The surface this binder covered on ClpS, the ATP-dependent Clp protease adaptor from Phycisphaerae, was a mostly helical patch with adjoining loops, where hydrophobic side chains lay among polar and charged ones.

Target sequence: MSQATQTAPETATETVVAPKPMRAGPMGPWAVIVHNDNINTFDFVIRCLREIARLEMNMAVTKTNEIHHEGASQVTHTHREHAELICERLQGRGLTVTVEPA

Starting minibinder, 91 residues: GALFNGPNGQIVPLPDDDGRLQAFALLNRGPDRPPRMRIYLADDDREPDIDNYVEVDMPDFPDLPPPPDSFEDTLRQAARLFRLFRELLRR

All structures and outcomes here were computed, and none was checked by experiment. Each mutant was made from the best design so far, the baseline, and compared with it.

Changing binder Asn5, in a loop, to Leu ranked worse than the start. Neither design could be placed reliably on the target, so there were no contacts to explain the difference.

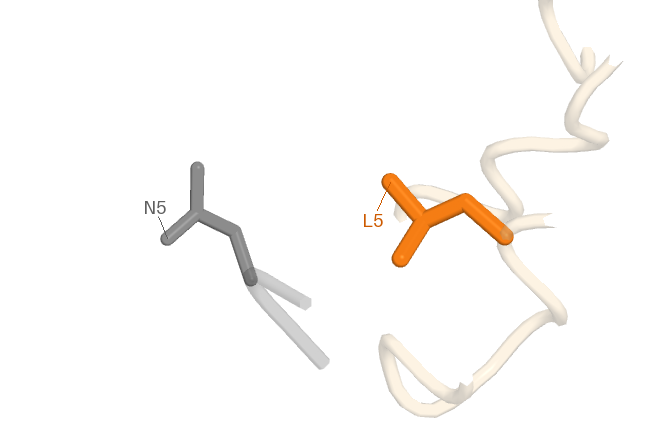
Asn5 to Leu, with the old binder laid onto the new pose, the old side chain gray and the new one orange; target residues, blue in close-ups, were too distant to draw. Dashes in these pictures mark polar contacts in a single prediction; the text follows the consensus of the predictions, so the two can differ.

Leu3 to Gln in the binder's N-terminal loop, together with Pro13 to Ile in its first strand, also ranked worse. The binding mode remained uncertain, and the two effects could not be separated.

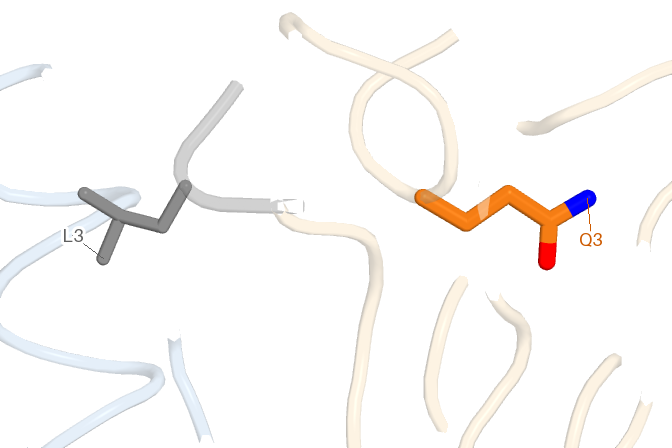
Leu3 to Gln, with the old binder laid onto the new pose and no target residue near enough to draw.

Pro15 to Arg, in the binder's first strand, was predicted to stabilize the complex. The binder now had a well-defined position, with Arg15 hydrogen bonding to target Asn58 and Thr62. Proline cannot donate hydrogen bonds, whereas arginine carries donors on a long side chain, which probably suited these polar helix residues. Arg15 was carried forward.

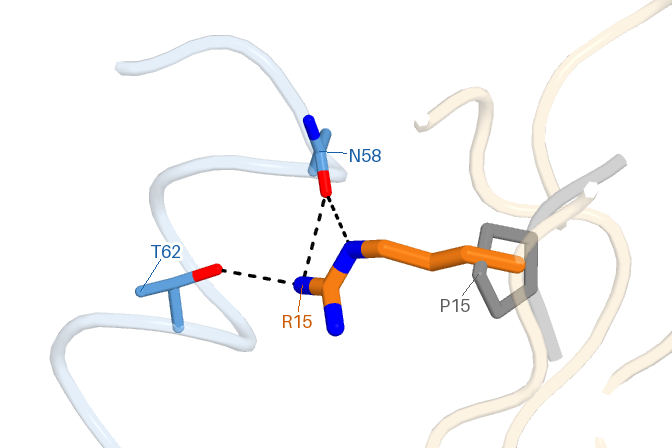
Pro15 to Arg, with target Asn58 and Thr62.

With binder Asn5 changed to Trp, predicted affinity fell. Asparagine had hydrogen bonded to the backbone of target Asn38 and Ile39, while tryptophan lay against target Thr41 and Phe42. Exposed loop backbone offers good partners for a small amide, and the ring's packing apparently did not make up for losing them.

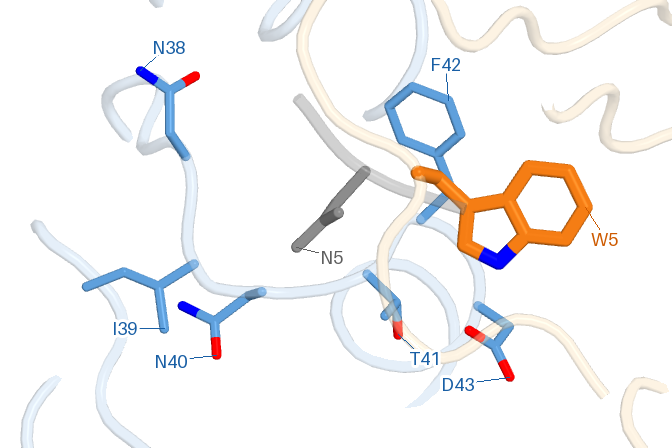
Asn5 to Trp, with target Asn38 through Asp43.

Tyr40 to Ser, in the binder's third strand, ranked far worse. Tyrosine had only grazed target Asp43, yet the mutant had no dependable placement. So slight a contact did not explain the result, though the ring may have supported the binder's own fold.

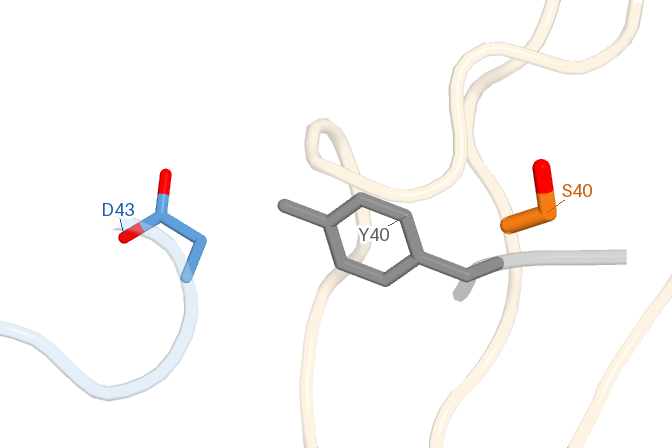
Tyr40 to Ser, with target Asp43.

Ile11 to Leu, in the binder's first strand, was computed to be unfavorable. Isoleucine had nestled against target Phe42, Thr64 and Asn65, and with leucine the pose became uncertain. The two are isomers, but isoleucine branches nearer the backbone and favors strands, so shape or strand preference may have mattered.

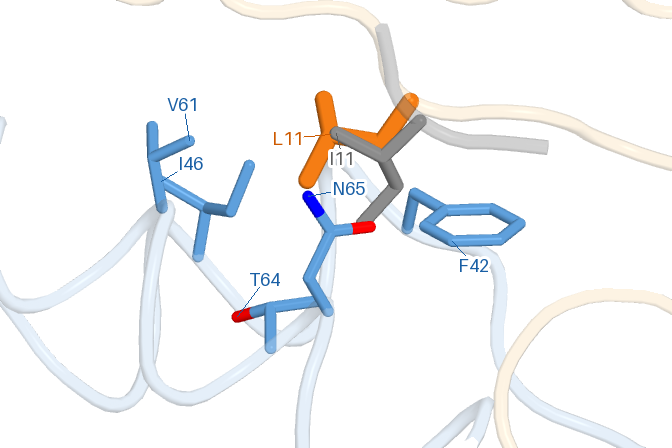
Ile11 to Leu, with target Phe42, Ile46, Val61, Thr64 and Asn65.

The mutant with Phe4 to Trp in the binder's N-terminal loop was predicted to bind worse. Phe4 had formed a main-chain hydrogen bond with the backbone of target Phe42. Tryptophan instead rested on target Thr41 and Phe42, and binder Asn5 lost its bond to the backbone of target Asn38. The larger ring probably nudged the loop out of alignment.

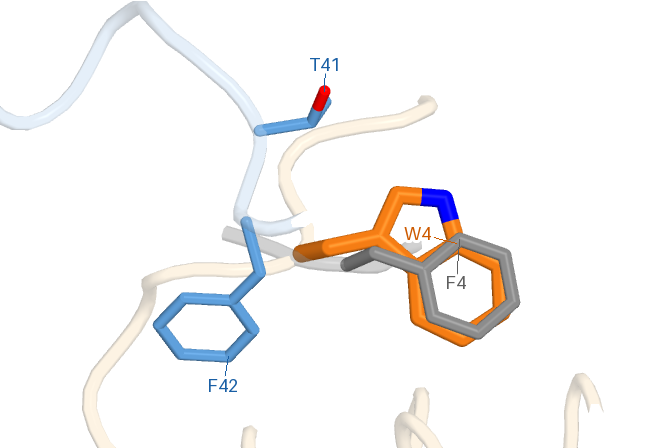
Phe4 to Trp, with target Thr41 and Phe42.

Gln10 to Glu, in the binder's first strand, raised predicted affinity. Both residues merely brushed target Phe42, so the contacts did not show why a negative charge on a similarly shaped side chain helped. Glu10 joined Arg15 in the baseline.

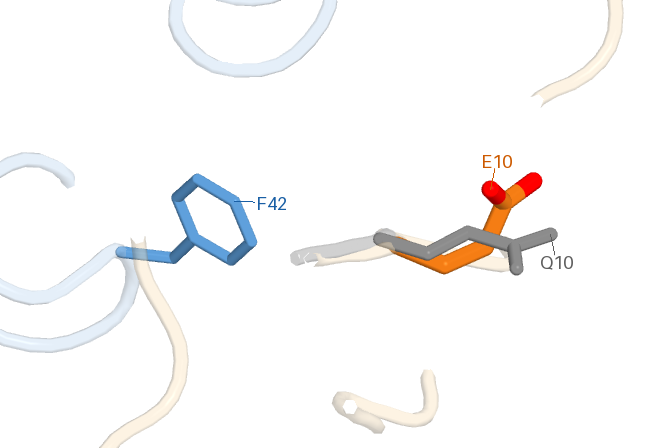
Gln10 to Glu, with target Phe42.

Combining Phe4 to Trp with Arg38 to Ala, in the binder's third strand, was predicted to destabilize the complex greatly. The baseline had the Phe4 backbone bond and a salt bridge from Arg38 to target Asp43, while the mutant could not be positioned reliably. Alanine cannot form that bridge, a plausible cost, although this pair did not isolate it.

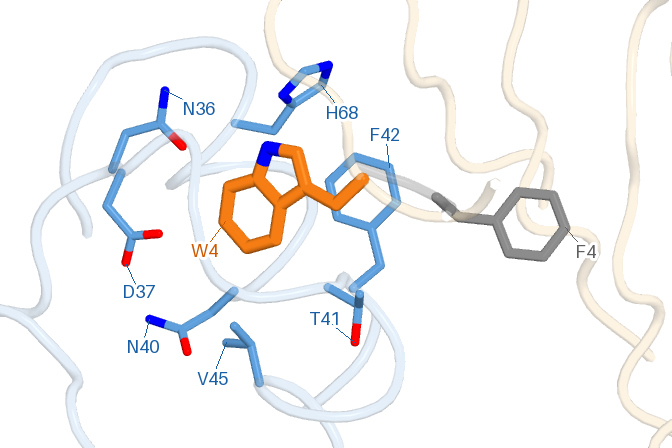
Phe4 to Trp in the double mutant, with target Asn36, Asp37, Asn40, Thr41, Phe42, Val45 and His68.

Binder Asn5 to Met ranked worse. The hydrogen bond to the backbone of target Ile39 gave way to main-chain bonds with target Asn36 and Asn40, and methionine packed against a broad patch including target Phe42, Val45, Thr64 and Ile67. The backbone bond to target Phe42 passed from binder Phe4 to Leu3. The loop seemed to have slipped in register to bury the methionine, and the added contacts brought no net benefit.

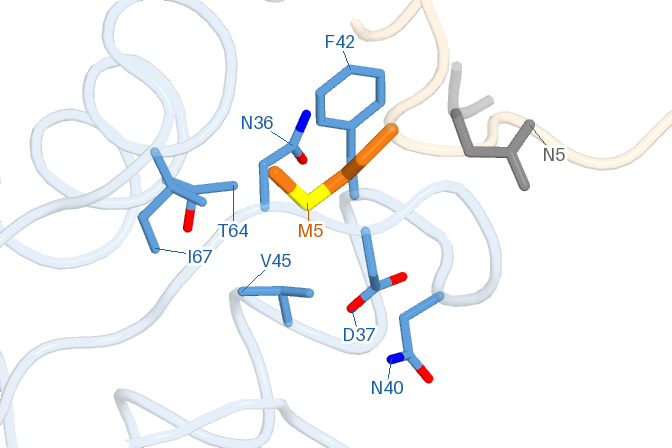
Asn5 to Met, with target Asn36, Asp37, Asn40, Phe42, Val45, Thr64 and Ile67.

When binder Arg38 was changed to Glu, predicted affinity fell sharply. The salt bridge to target Asp43 was replaced by two negative charges close together. The binder shifted, its Ala2 took over the backbone bond to target Phe42, and its Asn5 lost the bond to target Ile39. Losing the charge pair was a likely cause, perhaps compounded by repulsion.

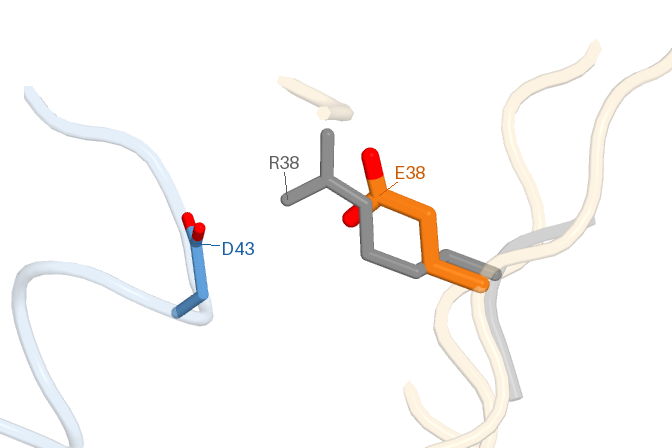
Arg38 to Glu, with target Asp43.

Gly9 to Leu, in the binder's first strand, was computed to be highly unfavorable. Leucine kept glycine's backbone hydrogen bond to target His68 and added packing against target Phe42. However, binder Ile11 lost contact with target Thr64, as did binder Leu21 with target Met57. The bulky side chain may have propped other parts of the interface apart.

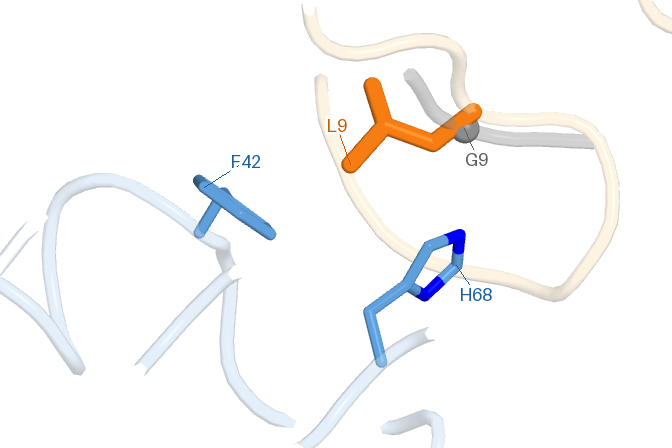
Gly9 to Leu, with target Phe42 and His68.

The binder Arg38 to Tyr mutant was predicted to bind far worse. Tyrosine is large but neutral, so it could not replace the salt bridge to target Asp43, and no trustworthy pose emerged. Alongside the alanine and glutamate mutants, this suggested that positive charge mattered here.

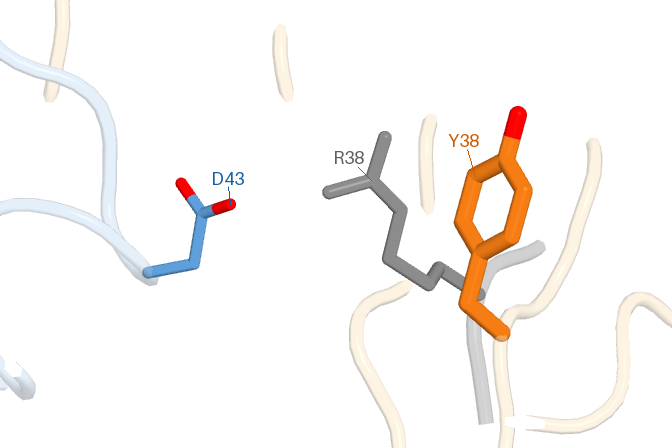
Arg38 to Tyr, with target Asp43.

Binder Ile11 to Leu, repeated on the baseline that now carried Glu10, ranked far worse. Defined packing against target Phe42, Thr64 and Asn65 again gave way to an uncertain placement. Hydrophobicity alone appeared insufficient at this position.

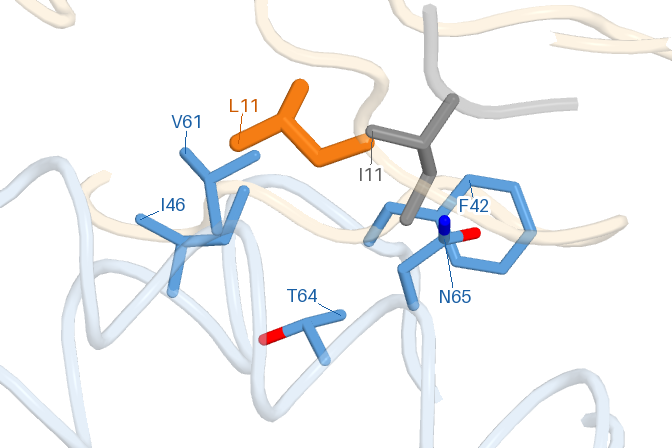
Ile11 to Leu, with the mutant laid onto the earlier design's pose beside target Phe42, Ile46, Val61, Thr64 and Asn65.

Gly6 to His, in the binder's N-terminal loop, was predicted to destabilize the complex. Glycine had lightly touched target Asn38, Phe42 and His68, and histidine kept only the faint His68 contact. The backbone bond to target Phe42 moved from binder Phe4 to Ala2, and binder Asn5 lost its bond to target Ile39. Glycine's flexibility may have allowed the earlier loop shape.

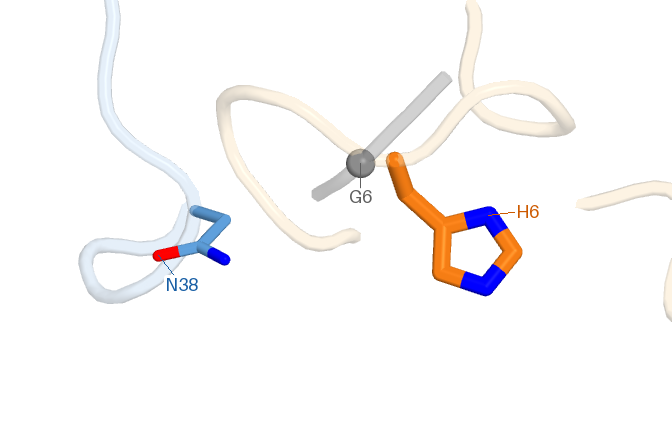
Gly6 to His, with target Asn38.

Binder Gly6 to Asp left predicted affinity essentially unchanged, and the baseline was kept. Aspartate likewise only skimmed target His68, with the same handover to binder Ala2 and the same lost Asn5 bond. That rearrangement alone therefore could not explain histidine's penalty. Binder Leu3 gained packing against target Ile39 here, which might have compensated.

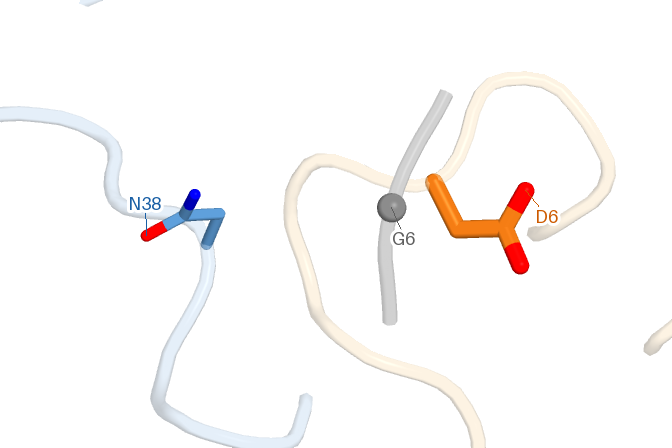
Gly6 to Asp, with target Asn38.

Gly9 to Ala in the binder's first strand, together with Ile50 to Leu in a loop, was predicted to bind better. Alanine kept the backbone bond to target His68 and added contact with target Phe42, without the packing losses seen with leucine at position 9. Leu50 still lay against target Ile46 and Arg47 but exchanged target Asp43 for Met57, a more natural neighbor for a hydrocarbon side chain. Binder Asn5 also gained packing against target Ile39 and Thr41, and binder Glu10 gained a hydrogen bond to target His69. Both substitutions were kept, and neither could be credited alone.

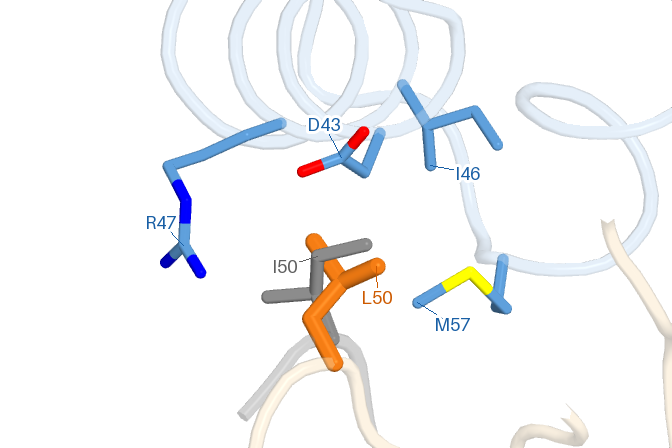
Ile50 to Leu, with target Asp43, Ile46, Arg47 and Met57.

That mutant was the best design overall, carrying Gly9 to Ala, Gln10 to Glu, Pro15 to Arg and Ile50 to Leu. It ranked far better than the start, and its interface was predicted with confidence.

Final sequence: GALFNGPNAEIVPLRDDDGRLQAFALLNRGPDRPPRMRIYLADDDREPDLDNYVEVDMPDFPDLPPPPDSFEDTLRQAARLFRLFRELLRR

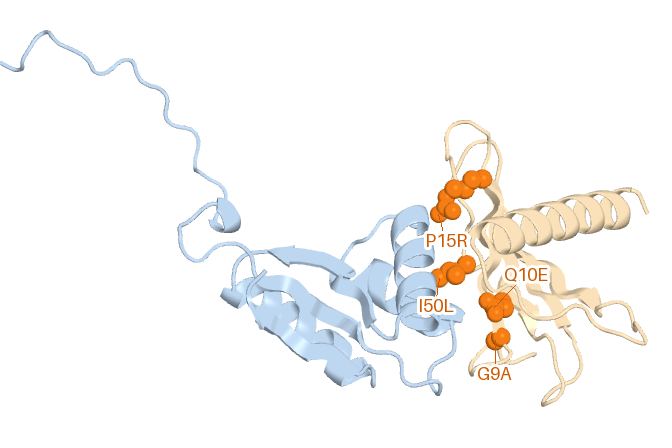
The whole final complex, with the target pale blue, the binder pale orange and side chains that differ from the start as orange spheres.

For this target, the predictions favored a closely fitted hydrophobic center. Binder Ala9, Ile11 and Leu26 covered target Phe42, while binder Leu21, Phe24 and Leu50 between them covered target Ile46, Met57 and Val61. Position 9 suited a small residue, and position 11 favored isoleucine over leucine.

Around that center, they favored matched polar partners: binder Arg38 for target Asp43, Arg15 for target Asn58 and Thr62, and Glu10 near target His69. In the binder's N-terminal loop, Phe4 and the small amide of Asn5 supplied hydrogen bonds to the target backbone. Binder Glu47 and Asp51 formed salt bridges with target Arg50 and Arg47, respectively, though neither was varied.

The predictions argued against removing the binder's positive charge at position 38, shrinking Tyr40 to serine, putting large hydrophobic residues at 5 or 9, and using tryptophan at 4 or histidine at 6. Several of those substitutions added contacts and still ranked worse, so extra packing looked most promising where it left the neighboring interactions in place.